# Designing a minibinder against a PaaI family thioesterase

## The two chains and the site

The target is a PaaI family thioesterase from Gammaproteobacteria; the sequence used may be one domain of it.

Target sequence: MLPAIHGGVVGGFMEQAAALHLIAKMPQPVVPKTKNFSLDYLRPTRLRDTFAQCTLTRQGRQVANVSISAWQESRDTPCAIARAHFLIPEA

The binder is a 94-residue minibinder built from three helices and a small sheet.

Starting binder sequence: ERTRDDLLNLIADLREDSPTLTISLSLDDDGNYIFTMTIESDDGDFTEVSVSEAFAPFAAALLSSDDDGDGTYTIDADDIAEAFVRALAAARAQ

Everything below, structures and outcomes alike, was computed; no binding was measured in an assay.

The site on the target combines a helix, running roughly from G8 to K25, with an exposed strand around T50 to Q53 and a rim formed by P29, V30, V31 and K33. Much of it is hydrophobic: V9, F13, A17, L20 and I23 on the helix, F51 on the strand. Q16 and K25 add polarity and charge.

In the starting model, the binder's strand 1 lay beside the target strand, with backbone H-bonds from I23 to A52 and from L25 to T50. Binder helix 2 set F55, F58 and L62 against the target helix. Binder helix 3 covered I23 and the rim, and its D78 formed a salt bridge with target K33.

## Strand 1 and its neighbors

The first mutant combined L25V, D66N and L88S. It was expected to be a weaker binder than the parent sequence, here the starting design. L25 on strand 1 had packed against target F13, and L88 on helix 3 against target I23, while D66 in a loop only came near H6. No reliable placement was predicted for the mutant, so its new contacts are unknown. The polar, smaller S88 probably covered I23 less well.

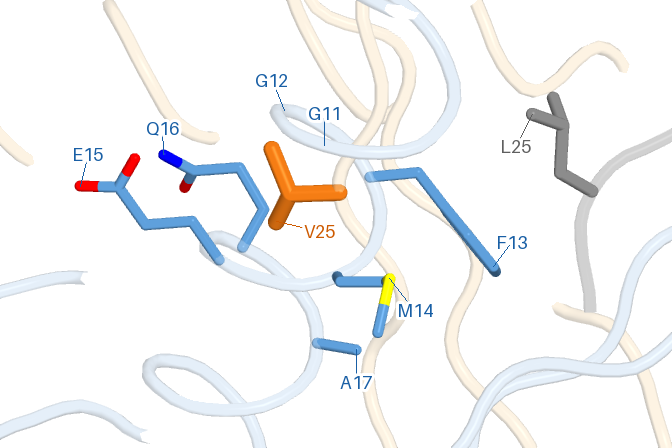
Close-up of L25V laid onto the earlier design's pose, near target F13 and Q16; the old side chain is gray, the new one orange and the target's residues blue. In every panel, a dashed line is a polar contact in that particular model; only those that persist from model to model count as bonds in the text.

The next mutant paired L25I with A81Y. This too was expected to be a weaker binder, again without a dependable model of the complex. L25 had touched F13, and A81 on helix 3 had sat against target V31. Tyrosine is far larger than alanine, so crowding near V31 is a plausible cause, though L25I was not tested alone.

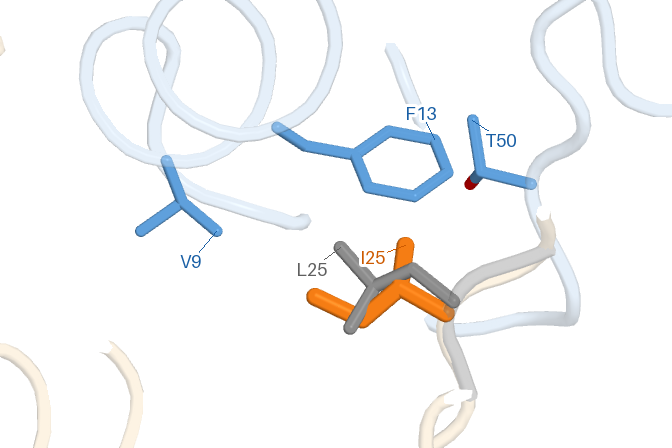
Close-up of L25I, with target V9, F13 and T50.

R15D, S18Y and S24E came together in the following mutant, which was expected to be a weaker binder. In the parent sequence, R15 made an H-bond to the backbone of target M26, S18 lay near K25, and S24 on strand 1 rested on F51. The mutant's contacts could not be modeled reliably. An acidic side chain at 24 probably suited the aromatic F51 less well than small, neutral serine.

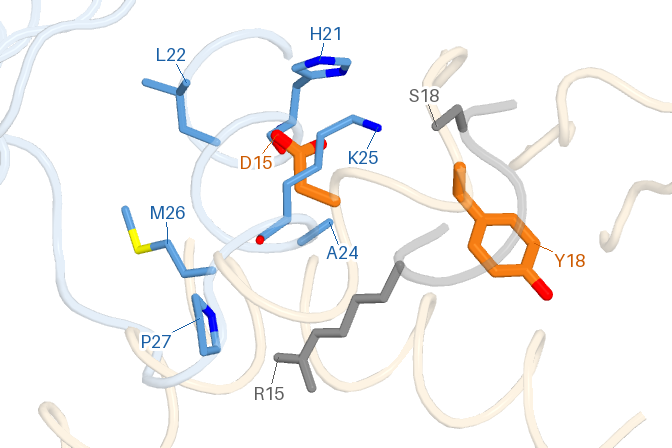
Close-up of R15D and S18Y laid onto the earlier design's pose, near target K25 and M26.

I23T and M37R were then combined, and the mutant was expected to be a weaker binder. I23 had packed against target F13, A17 and L20, and M37 on strand 2 had also met L20. With no trustworthy placement, the two effects cannot be separated. A positive charge at 37 was probably a poor match for hydrophobic L20.

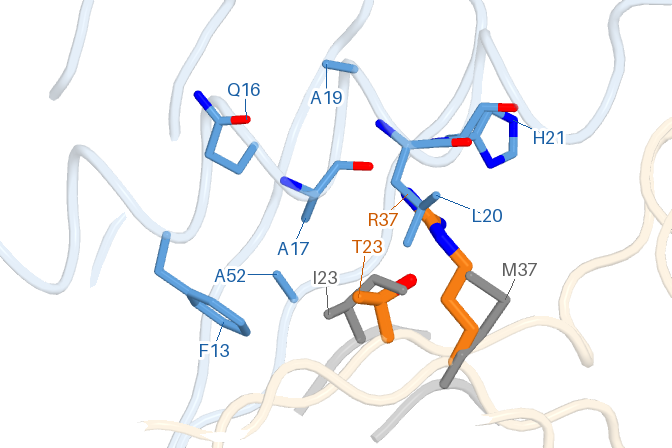
Close-up of I23T and M37R laid onto the earlier design's pose, near target F13, A17, L20 and A52.

## The helical face and the rim

F55N, I80L and R92F made up the next mutant, expected to be a weaker binder. F55 on helix 2 had packed against target Q16 and L20, I80 on helix 3 against Q16, and R92 near the end of that helix against P29. Their replacements had no confidently predicted contacts. Polar N55 probably gave up useful hydrophobic surface beside L20.

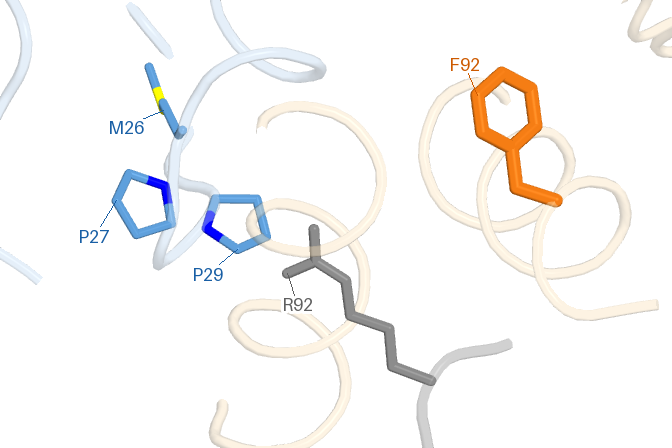
Close-up of R92F laid onto the earlier design's pose, near target M26, P27 and P29.

The mutant with L62F, D68I and D78E was also expected to be a weaker binder. L62 had packed against target V9, D68 had no lasting contact, and D78 had paired with K33. The model of the mutant was too uncertain to show what replaced these contacts. Since D78E kept the negative charge, its extra length may have mattered, but so may the larger F62.

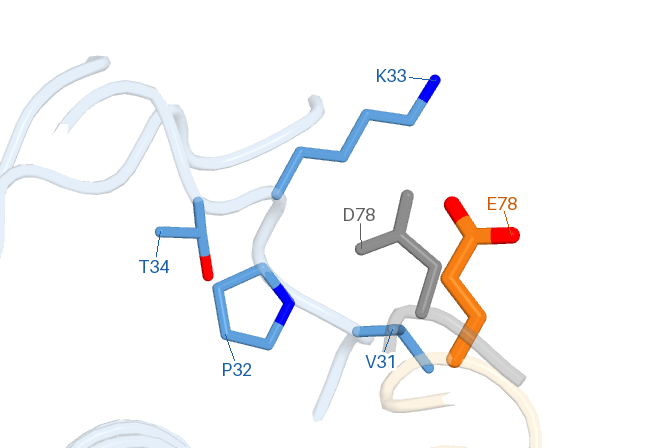
Close-up of D78E, with target V31, P32, K33 and T34.

L63E and A81S followed, and this mutant was expected to bind about as well as the parent sequence, which was kept. Residue 63 on helix 2 had no lasting contact before or after. S81 stayed against V31 and gained an H-bond to Q16, while unchanged D78 lost its salt bridge with K33. Those polar changes may have offset each other.

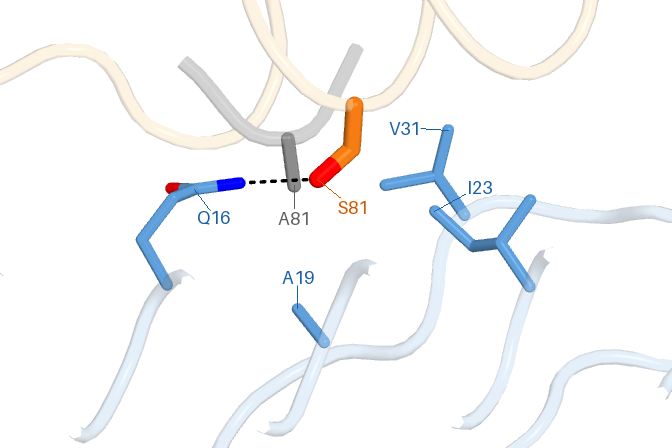
Close-up of A81S, with target Q16, A19, I23 and V31.

## Strand 1 and the end of helix 3

L21I and I23T were introduced together on strand 1. The mutant was expected to be a much stronger binder, and both mutations were carried forward. I21 packed against target H21 and K25, where L21 had made only loose contacts. T23 kept its backbone H-bond to A52 and its packing on F13 and A17, gave up L20, and added a side-chain H-bond to the backbone of A52. That polar contact probably helped, but the binder also shifted, and neither mutation was isolated.

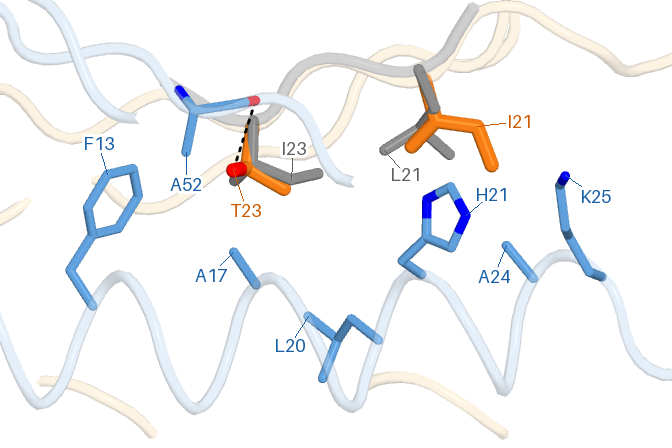
Close-up of I23T and L21I, with target F13, A17, H21, K25 and A52.

D42A, F46V and V85I were added next. The mutant was expected to be a stronger binder, and all three became part of the parent sequence. Positions 42 and 46 had no lasting target contact in either model. On helix 3, V85 had packed against target I23 and P29, and I85 reached V30 as well. The larger hydrophobic side chain probably contributed, though the shares of the other two are unknown.

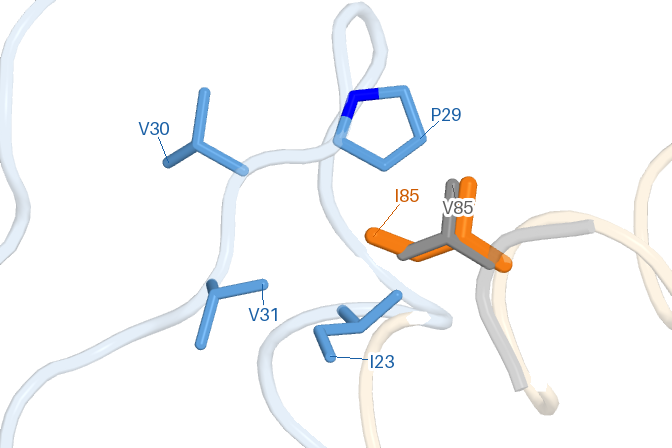
Close-up of V85I, with target I23, P29, V30 and V31.

## The middle of helix 2

L14F and F55L formed the next mutant, which was expected to be a much weaker binder. F55 now packed against target V9 and F13; L55 turned up against Q16 and L20 instead, in a shifted complex. F14 on helix 1 gained contact with L56. Losing the aromatic ring beside F13 may have cost more than the new contacts returned.

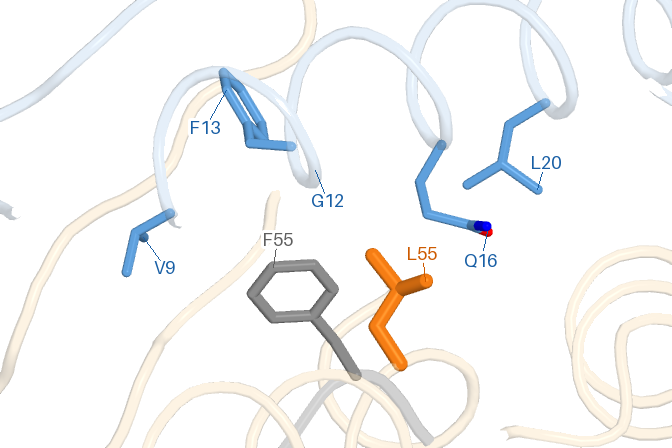
Close-up of F55L, with target V9, G12, F13, Q16 and L20.

S18E and F55I were paired in another mutant, again expected to be a much weaker binder. S18 had made an H-bond to target K25, but E18 had no steady contact despite its opposite charge. I55 likewise lost V9 and F13. The smaller, non-aromatic side chain probably left that patch less well covered.

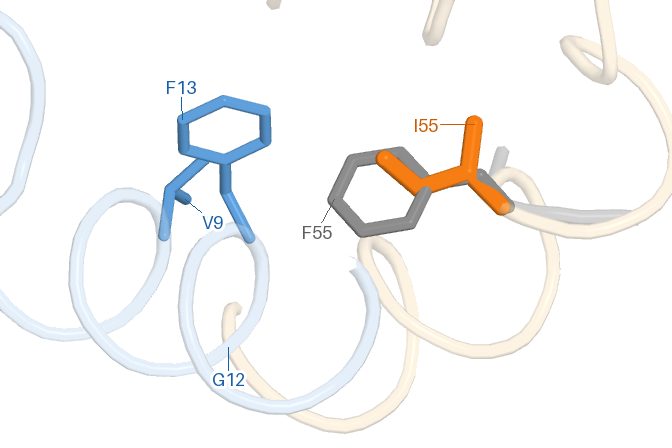
Close-up of F55I, with target V9, G12 and F13.

F58Y, L63M and A77D came next, and the mutant was expected to be a stronger binder. All three were carried forward. Y58 kept contact with target G12 and added both packing and an H-bond to Q16. M63 held the same neighbors as L63, H6 and V9, while D77 only came near Q16. Unchanged D13 on helix 1 gained a salt bridge with K25. The hydroxyl of Y58 probably helped by giving polar Q16 a partner.

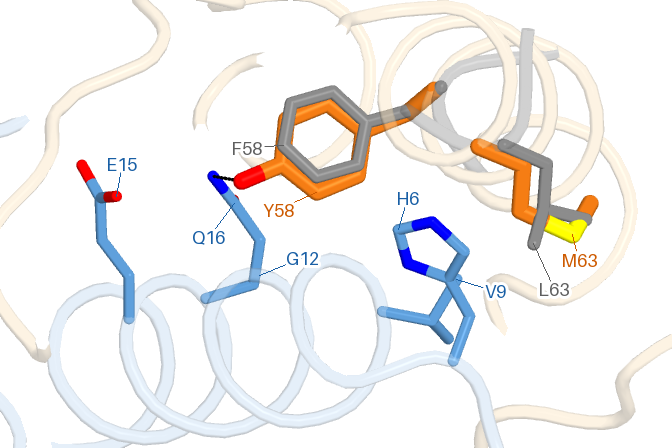
Close-up of F58Y and L63M, with target H6, V9, G12 and Q16.

F55R, Y58F and A81S were then tried together, giving a mutant expected to be a much weaker binder. R55 and F58 both lost their steady target contacts, S81 met V31 only loosely, and the complex shifted. The salt bridge from D13 to K25 disappeared. A charged R55 was probably poorly suited to the V9 and F13 patch, although Y58F could also have contributed.

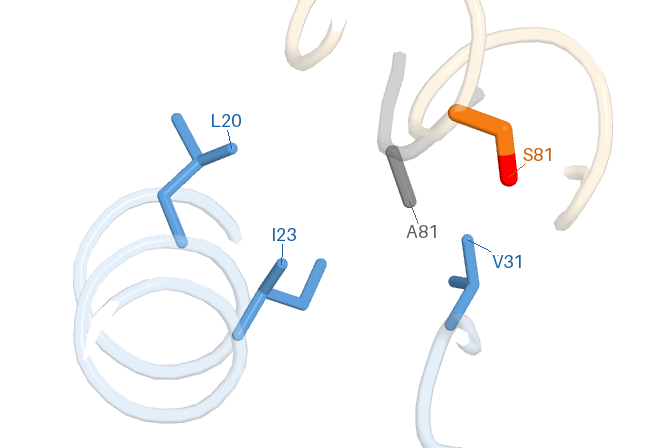
Close-up of A81S, with target L20, I23 and V31.

## The loop leading into helix 3

The mutant with R15I, T72L and D77M was expected to be a weaker binder. Neither R15 nor I15 had a steady contact in these models, and T72 lost its slight approach to target F37. M77 packed against E15 and Q16, yet Y58 lost its contacts with Q16, including the H-bond, and D13 lost K25. The hydrophobic gain at 77 probably did not make up for the lost polar contacts.

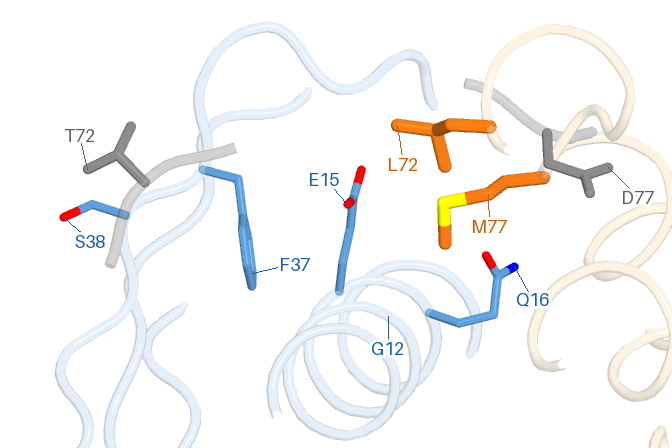
Close-up of D77M and T72L, with target E15, Q16 and F37.

F55M, G71M and Y73T were combined in a mutant expected to be a much weaker binder. M55 lost V9 and F13, and T73 lost target G11. M71 packed against G8, G11 and G12, but the backbone H-bond from G71 to L39 was gone and the complex had shifted. Methionine, though hydrophobic, may not have replaced the aromatic surface of F55.

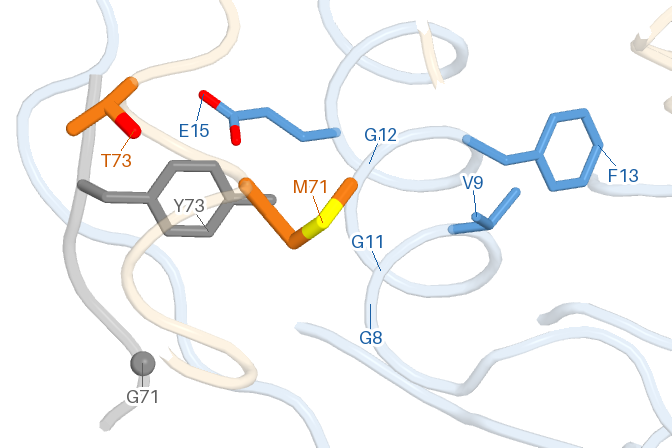
Close-up of G71M and Y73T, the old binder laid onto the new pose, near target G8, G11 and G12.

Y73K and T74E were expected to leave binding about the same, so the parent sequence stood. K73 lost the contact with target G11, and position 74 had none before or after. Unchanged L27 also lost L47. The contacts do not explain why these losses had so little predicted effect.

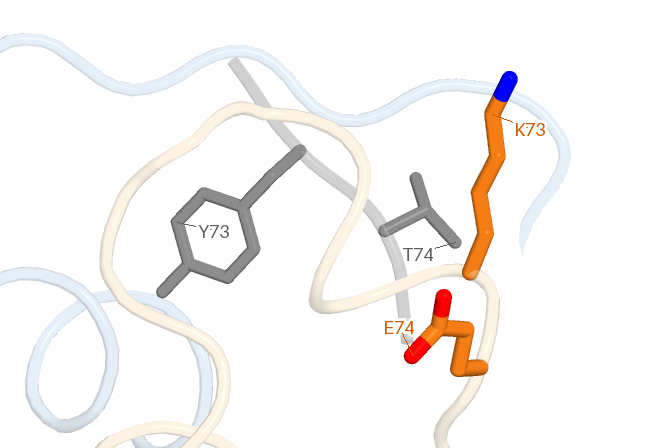
Close-up of Y73K and T74E, the old binder laid onto the new pose, with no target residue close enough to be drawn.

## Helix 1 and helix 3 together

N9R, F84M and L88P were tested in one mutant, expected to be a much weaker binder. N9 on helix 1 had packed against target Q59, and R9 only came near P29. F84 on helix 3 had covered L20, I23 and A24, but M84 held none of them. L88 had been close to A24, and P88 had no steady contact. The complex shifted, and losing the broad aromatic side chain at 84 probably hurt.

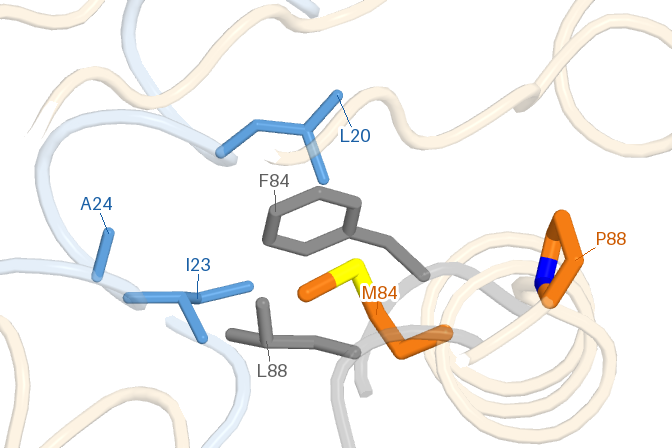
Close-up of F84M and L88P, with target L20, I23 and A24.

## The resulting design

The overall best was therefore the parent sequence used in that comparison, carrying L21I, I23T, D42A, F46V, F58Y, L63M, A77D and V85I. It was expected to be a much stronger binder than the starting design, with a confidently predicted interface.

Final binder sequence: ERTRDDLLNLIADLREDSPTITTSLSLDDDGNYIFTMTIESADGDVTEVSVSEAFAPYAAALMSSDDDGDGTYTIDDDDIAEAFIRALAAARAQ

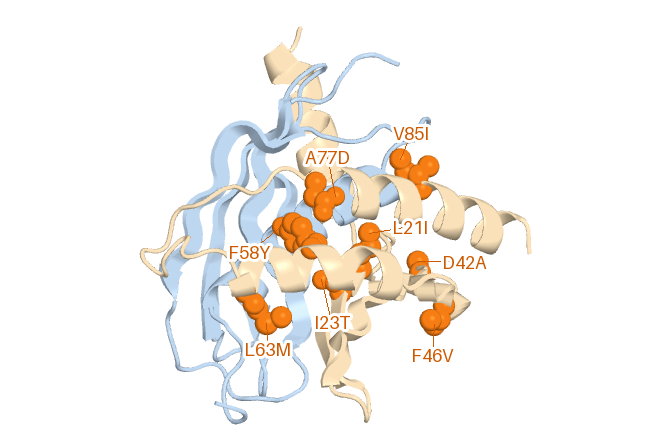
The whole final complex, target pale blue and binder pale orange, with the side chains that differ from the start as orange spheres.

## What this target wants from a binder

The predictions favor a strand laid beside target T50 to A52, with side chains matched to what each one faces. Threonine at 23 looked useful when paired with I21: it joined a side-chain H-bond to modest packing. The same I23T accompanied a weaker prediction alongside M37R, so its value depends on context or was masked. Leucine at 25 remained the safer choice, since both mutants with a different residue there were predicted to be weaker.

Against target V9 and F13, the predictions favor phenylalanine at 55. Asparagine, leucine, isoleucine, arginine and methionine all appeared in weaker mutants, always with other mutations. One turn along, tyrosine at 58 suits the mixed surface of G12 and Q16.

Helix 3 appears to need hydrophobic cover over I23 and the rim: phenylalanine at 84, isoleucine at 85 and a small residue at 81. Serine at 81 was tolerated in one mutant, while tyrosine came with a weaker prediction. Aspartate at 78 can pair with K33, and the one longer acid tried there did not come out ahead.

The designs to avoid, on this evidence, put charge against the hydrophobic patches, as M37R and F55R did, or trade away aromatic surface at 55 or 84. New contacts alone are a poor guide: M71 and M77 both gained them in mutants predicted to be weaker. Because most mutations were tested in groups, these remain preferences to test one at a time.